The target is a bacterial cyclic-phosphate processing Receiver domain-containing protein.

Target sequence: MKVYLDDERPTPKGWHRVYWPEEAIALLQQGTVTEISLDHDLGDDAHGTGYDVVLWIEEAVATQDFQPPVIRVHSANSSARQKMESGISNIKRLSTLG

Starting antibody Fv, with heavy (HC) and light (LC) chains each numbered sequentially: VH: QVQLQESGAEVMKPGASVKISCKATGYTFTIYYMEWVKQRPGHGLEWIGEILPALGRAYYNEKFKGKATFTADTSSNTAYMQLSSLTSEDSAVYYCAREDNGFDYWGQGTTLTVSS VL: DIELTQSPATLSVTPGDSVSLSCRASQSIEDYLHWYQQKSHESPRLLIKYADELVSGIPSRFSGSGSGTDFTLSINSVETEDFGMYFCQQDYKKPPTFGGGTKLEIK

In silico complex, binder last:
């Protein structure tokens, strides 16, 4: 399953849209997600951002031997994108340390 | 093999509530949105909203907020829609449908008649 | 909400005729337009997704075209089982919305 986390953009063909981090995380926990594409800004930062998903994956890889999907970022927010991509690099490092 | 089986037709009085069920078989119920659609003659098809069964997270068309409430039971692979404070405007056929890049499988429909 | 306008409301044809049904959106929906068939006393059936992608198991006499605001469903050589209602639906922006339908009936 390819998962698209975004509150506004049209869903890419063949992707499954979710609106909030906890929805993305629920699907990740099913073990069926092969690829995920994350926006950061979801319309209410108090409810969460796409960075929350990156943090969850990092923790899951580090503590639960979680196999991460391919992780992409489609956010137009350049500082958020840099932060999320740094987290993705950490996930790759952690998953190779085994 | 994907099947959505809805509950049977209902005849209700104004002011009552009704709960329509949609039992899913043949796919992983928890990870696909279940859609709810209303059909009335002369009003076509209207999207009521959807639920993600894994979380019970529901999203409603603004027109149906306060009218419809969605739940899901992941142990029985059954989605539910409750309609409250029924009026004659609620008389319609109600469908559940799975969302997977379009509404690719539909229930057989549940006819609701609200009459005094 | 994005409004979809279908025309004509009713189309009377003889089996063997070829027909085109129109769906127009109140704003651009790119190609996020799906077509459904609903026969009498049945639930809708997805025919075409994303304007032009024929769903597996749907006869090749059905085809779709268009993008932006103007979309067409074509049926080449209508068969007796094709009579019924046809609806377009957009999922470009929430809420997803449906057109009012075109009834395809026997002349």

All structures here are computed, and every gain or loss is an estimate rather than a measurement.

## HC L55V

Problem: What does HC L55V, in CDR-H2, do to the starting design?

Solution: The mutant comes out far ahead in the prediction and becomes the best design so far. Leucine lies against the target's helical E22, E23 and A26, whereas valine meets only E23, and HC R57 gains contact with target W20. The shorter side chain may let the loop settle more comfortably against the helix.

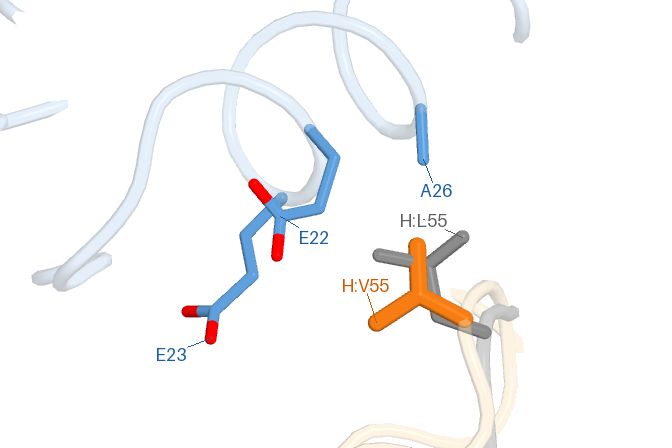
HC L55V near target E22, E23 and A26, with the old side chain gray, the new one orange and target residues blue. The close-ups each come from a single predicted structure, whose polar contacts are dashed; the text goes by what most predictions agree on, which may be fewer bonds.

## HC L52M, HC Y59F, LC Y50I

Problem: How do HC L52M and Y59F in CDR-H2 fare with LC Y50I in CDR-L2?

Solution: They fall far behind in the prediction and are dropped. No reliable binding arrangement emerges, so the new contacts are unknown. Previously, HC L52 touched target E23 and L27, LC Y50 touched K13, and HC Y59 lay against Y19 and hydrogen-bonded to E23. Phenylalanine lacks the hydroxyl for that bond, but no single replacement can be blamed.

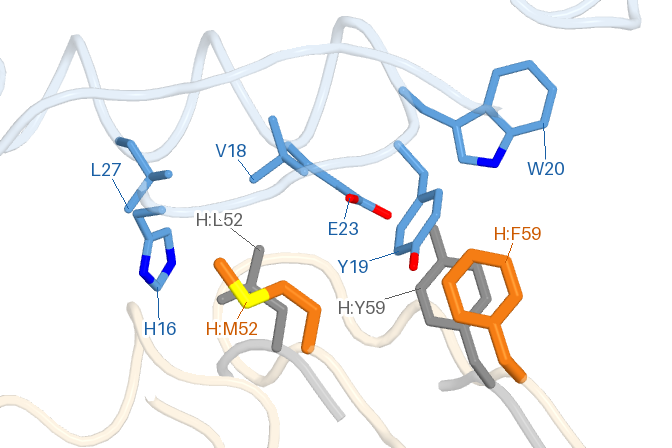
HC Y59F and L52M near target Y19, W20, E23 and L27.

## HC Y32L, HC L52F, LC K94M

Problem: What follows from combining HC Y32L in CDR-H1, HC L52F and LC K94M in CDR-L3?

Solution: The prediction puts this mutant ahead, and all three replacements are kept. HC F52 offers target E23 and L27 a broader hydrophobic face, while HC L32 retains H16 but loses M1. LC M94 gives up lysine's hydrogen bond to target Y19, which now bonds to HC E50. At target Q30, packing by HC I31 gives way to hydrogen bonds from the backbone and side chain of HC T30. The credit cannot be divided from this mutant alone.

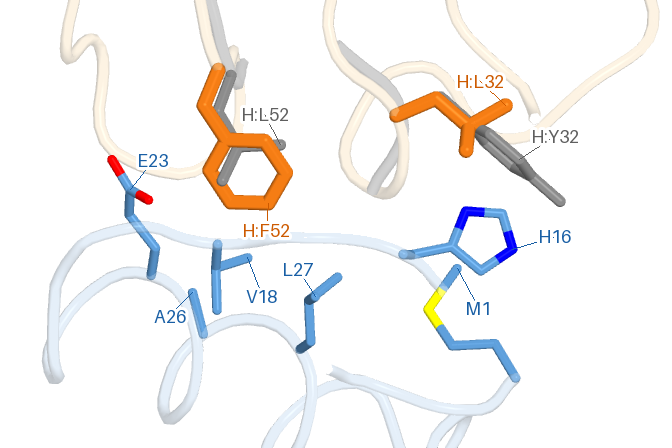
HC L52F and Y32L near target M1, H16, E23 and L27.

## HC Y33I, HC V55H, HC D100N

Problem: What happens with HC Y33I, V55H and D100N, one in each heavy-chain CDR?

Solution: The mutant lands far behind in the prediction, with no dependable placement on the target, and is discarded. Isoleucine cannot reproduce HC Y33's hydrogen bond to target E23, and histidine may crowd the spot where HC V55 meets E22 and E23. HC D100 only grazed target H16. The cause remains unresolved.

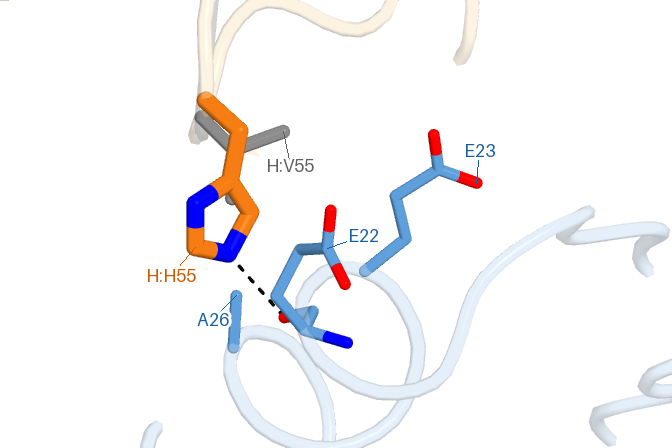
HC V55H near target E22, E23 and A26.

## HC Y59L

Problem: How does HC Y59L fare alone?

Solution: It comes out far behind in the prediction and is not kept. Tyrosine contacts target Y19, W20 and E23 and hydrogen-bonds to E23, while leucine reaches only Y19. HC E50 also loses its bond to Y19. In this setting, the ring's reach and its hydroxyl appear to matter.

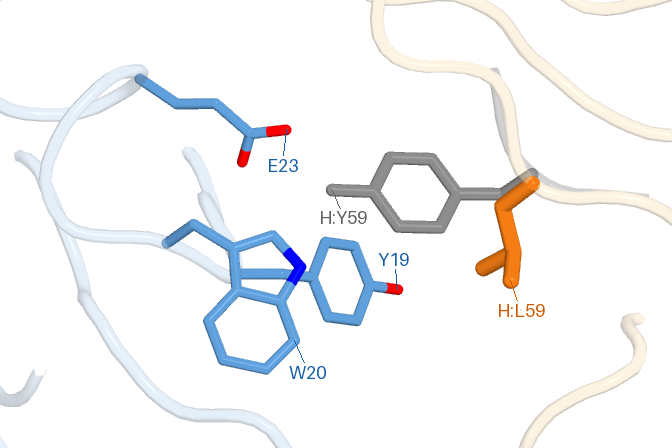
HC Y59L near target Y19, W20 and E23.

## HC L32G, HC A54L, LC Y32F

Problem: What comes of HC L32G and A54L together with LC Y32F in CDR-L1?

Solution: The prediction leaves this mutant far behind, so the best design so far stands. Glycine gives up target H16, and LC F32 stays against P10 and T11 but cannot hydrogen-bond to the T11 backbone. HC L54 adds packing against target A26, L27 and Q30, yet the bonds from HC T30 to Q30 and HC E50 to Y19 disappear. The extra hydrophobic contact apparently cannot repay these losses.

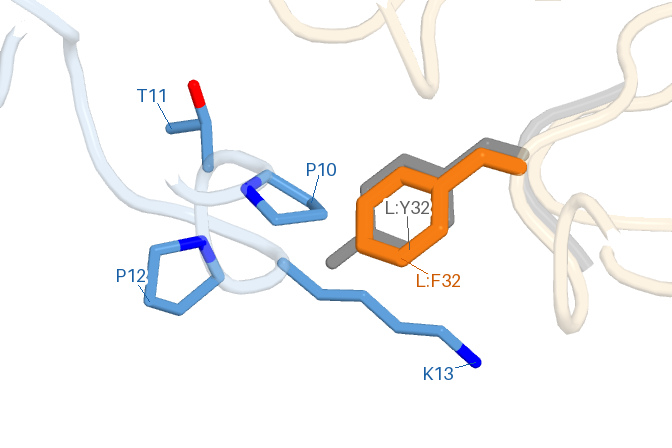
LC Y32F near target P10, T11, P12 and K13.

## LC Y50I

Problem: What is the effect of LC Y50I by itself?

Solution: This replacement finishes far behind in the prediction, and tyrosine stays. Both side chains touch target K13, but with isoleucine HC N101 no longer rests against target G14. A flat aromatic ring may cradle the long lysine better than a branched side chain, helping to position the neighbouring loop.

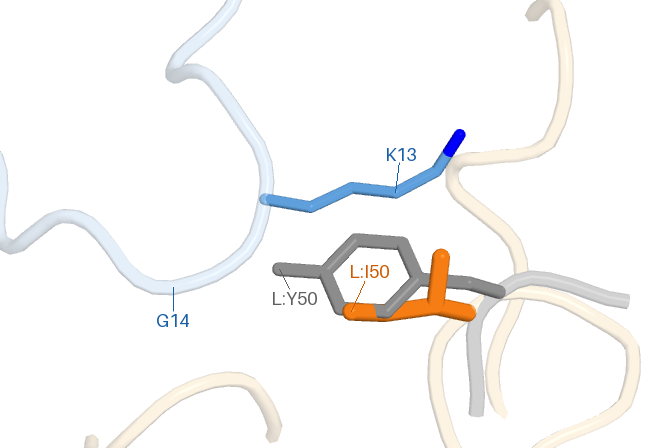
LC Y50I near target K13 and G14.

## HC Y33M, HC Y59L, LC D91S

Problem: How does HC Y59L fare alongside HC Y33M and LC D91S, in CDR-L3?

Solution: The mutant comes out ahead in the prediction and becomes the best design so far. Both tyrosine hydrogen bonds to target E23 vanish: HC M33 only brushes R17, V18 and E23, and HC L59 touches just Y19. HC R57 shifts its packing from target W20 to Y19 and E23, while HC E50 loses its Y19 bond and HC V55 leaves E22. Neither residue at LC 91 holds a steady contact.

Since HC Y59L alone does badly, its effect depends on the other replacements. Removing both rings may make room for HC R57, though the contacts do not fully explain the gain.

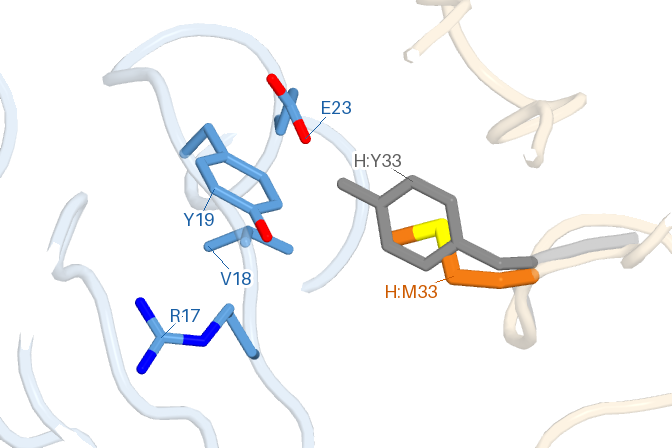
HC Y33M near target R17, V18, Y19 and E23.

## HC R57K, LC E53K, LC Y92W

Problem: Where do HC R57K, LC E53K and LC Y92W take the design?

Solution: They put it far behind in the prediction and are dropped. HC R57 lies against target Y19 and forms a salt bridge with E23, whereas lysine turns to E22. LC K53 loses glutamate's faint contact with target K13, which may repel it. LC W92 keeps P10, and HC M33 gains Y19. Arginine's flat charged group may suit this site better than lysine's amine, but that replacement is not isolated.

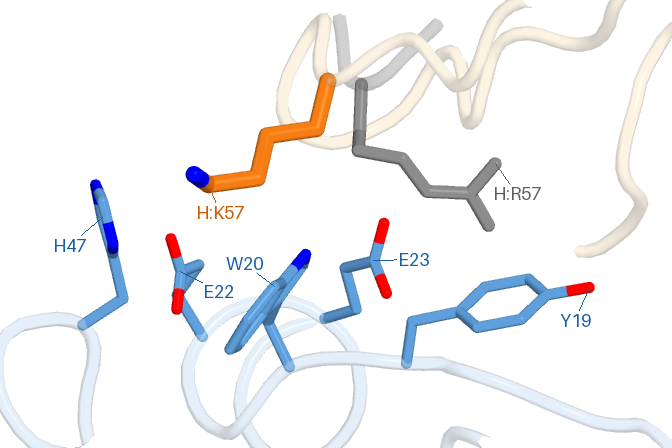
HC R57K near target Y19, W20, E22 and E23.

## HC T30V, LC D31N, LC Y32E

Problem: What results from HC T30V in CDR-H1 with LC D31N and Y32E in CDR-L1?

Solution: In the prediction, the mutant trails far behind and is set aside. HC V30 loses the hydrogen bonds to target Q30, neutral LC N31 loses the salt bridge to K13, and LC E32 hardly reaches P10 and T11. HC N101 also loses its bond to the G14 backbone. A new salt bridge from LC E53 to K13 and HC I31 packing against Q30 seem poor compensation.

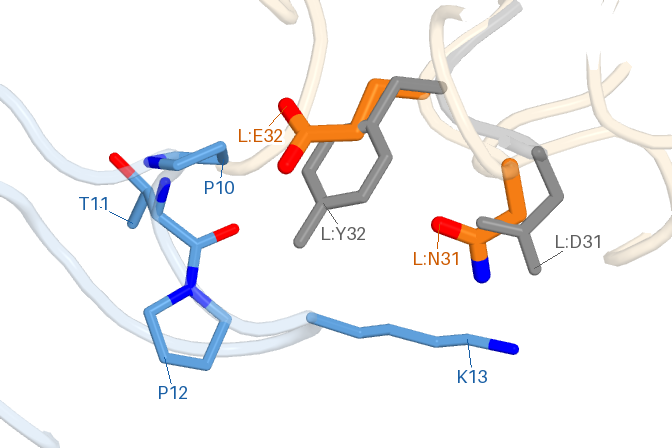
LC Y32E and D31N near target P10, T11, P12 and K13.

## HC T30Y

Problem: What does HC T30Y do alone?

Solution: It comes out behind in the prediction, so threonine remains. Tyrosine rests against target Q30 but loses both the backbone and side-chain hydrogen bonds, even as HC F52 gains V18. A small hydroxyl-bearing residue probably lets the loop approach the glutamine closely enough to bond.

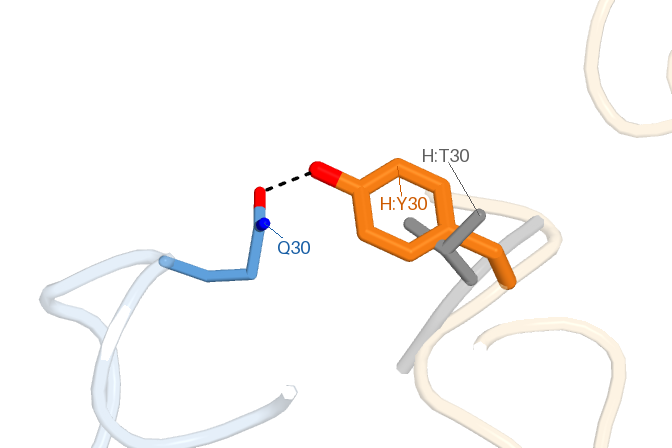
HC T30Y near target Q30.

## HC I31D, HC L32P, HC L59I

Problem: How do HC I31D, L32P and L59I work together?

Solution: The combination ends far behind in the prediction and is not adopted. HC D31 keeps target M1 and gains a backbone hydrogen bond to H16, but loses L27. HC P32 only skims H16, and HC T30 loses its backbone bond to Q30. HC I59 retains Y19, and HC F52 adds V18. A charge beside hydrophobic residues and a rigid proline may both unsettle CDR-H1.

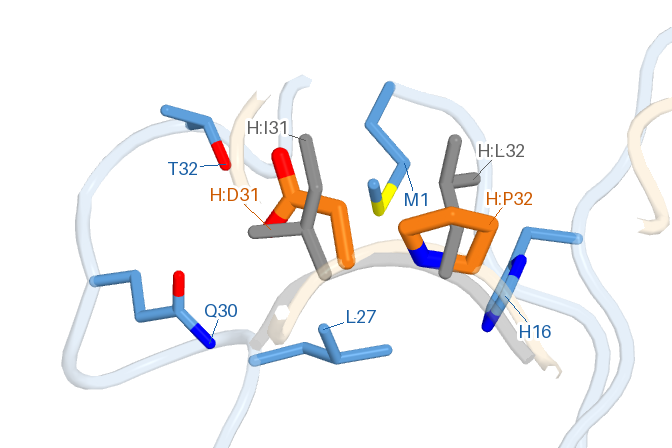
HC I31D and L32P near target M1, H16, L27 and Q30.

## HC E50W, HC N101A, LC Y50Q

Problem: What happens when HC E50W joins HC N101A, in CDR-H3, and LC Y50Q?

Solution: The prediction places the mutant far behind, without a trustworthy complex, and it is discarded. Alanine lacks the amide with which HC N101 bonds to the target's G14 and W15 backbone, and glutamine removes the ring beside K13. Tryptophan adds bulk where HC E50 scarcely touched target Y19. Any of these could contribute.

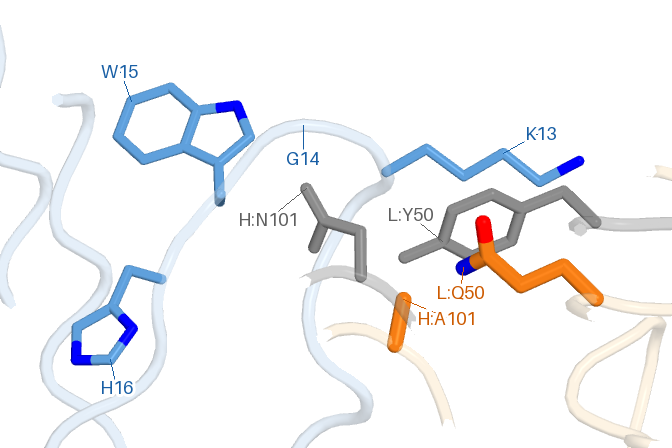
HC N101A and LC Y50Q near target K13, G14, W15 and H16.

## HC T30P, HC I31V, HC F52Y

Problem: What is the effect of HC T30P, I31V and F52Y?

Solution: This mutant comes out far behind in the prediction, leaving the best design so far unchanged. HC V31 retains target M1 and L27, and HC Y52 adds V18 to E23 and L27. HC P30, however, has neither a hydroxyl nor a backbone NH and loses hold of Q30. That is the likeliest cause, though it is not tested alone.

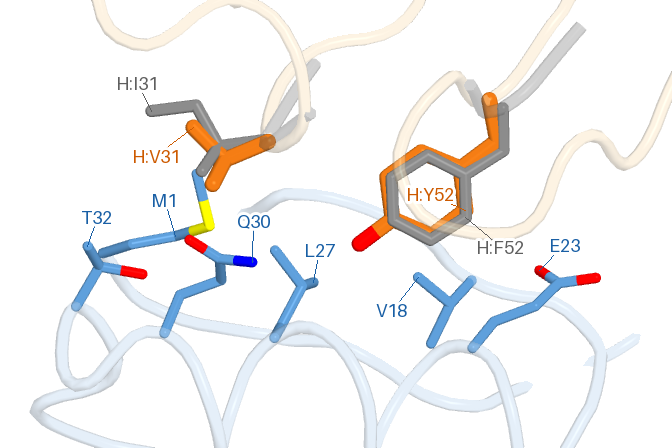
HC I31V and F52Y near target M1, V18, E23 and L27.

## HC F52L

Problem: What happens when HC F52L restores the starting residue?

Solution: The reversion falls behind in the prediction, so phenylalanine stays. Leucine keeps target E23 but loses L27, and HC T30 loses its backbone bond to Q30 as HC I31 moves against that residue. The ring seems to fill the space beside the helix and help position CDR-H1.

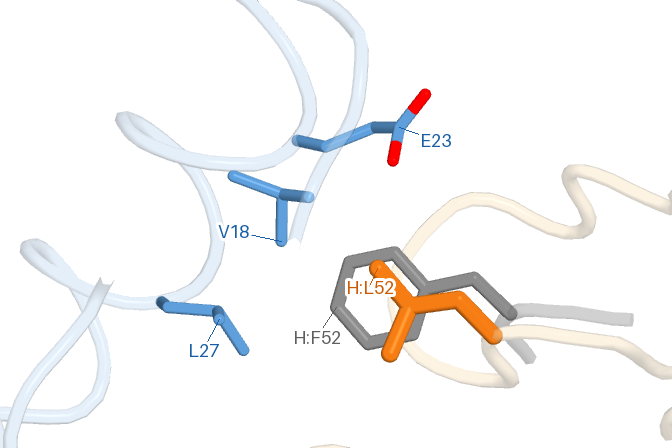
HC F52L near target V18, E23 and L27.

## What the target wants

The overall best design carries HC Y32L, Y33M, L52F, L55V and Y59L with LC D91S and K94M. It comes out far ahead of the start in the prediction, with a confidently modelled interface.

Final sequence: VH: QVQLQESGAEVMKPGASVKISCKATGYTFTILMMEWVKQRPGHGLEWIGEIFPAVGRALYNEKFKGKATFTADTSSNTAYMQLSSLTSEDSAVYYCAREDNGFDYWGQGTTLTVSS VL: DIELTQSPATLSVTPGDSVSLSCRASQSIEDYLHWYQQKSHESPRLLIKYADELVSGIPSRFSGSGSGTDFTLSINSVETEDFGMYFCQQSYKMPPTFGGGTKLEIK

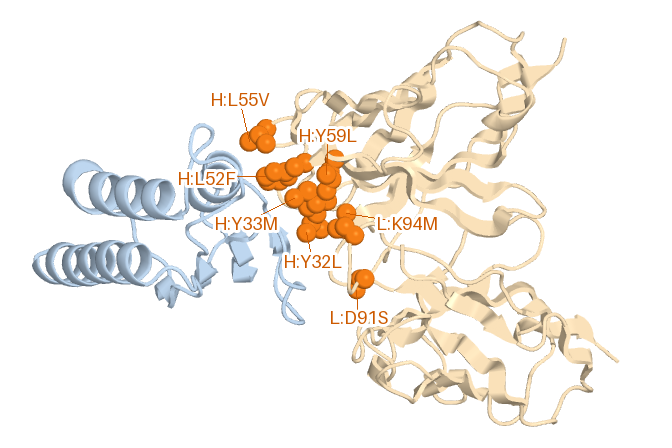
The final complex, with the target pale blue, the binder pale orange and side chains that differ from the start as orange spheres.

Along the target's helix, the predictions favor a small hydrogen-bonding threonine at HC 30 for Q30, phenylalanine at HC 52 against E23 and L27, and compact valine at HC 55. At the target's loop, they favor tyrosine at LC 50 beside K13. Single replacements support each of these choices.

Other preferences rest on combined replacements. They include hydrophobic HC I31 and L32 against target M1, L27 and H16, and HC R57 bridging to E23. The target's loop is held by an acid at LC 31 for K13, aromatic LC Y32 and Y92 over P10, and backbone hydrogen bonds from LC Y32 and HC N101.

The predictions argue against trading these hydrogen bonds for extra bulk, placing proline in CDR-H1, or assuming that similar side chains are interchangeable. Leucine at HC 59, against target Y19, is favored only in company with HC M33 and LC S91.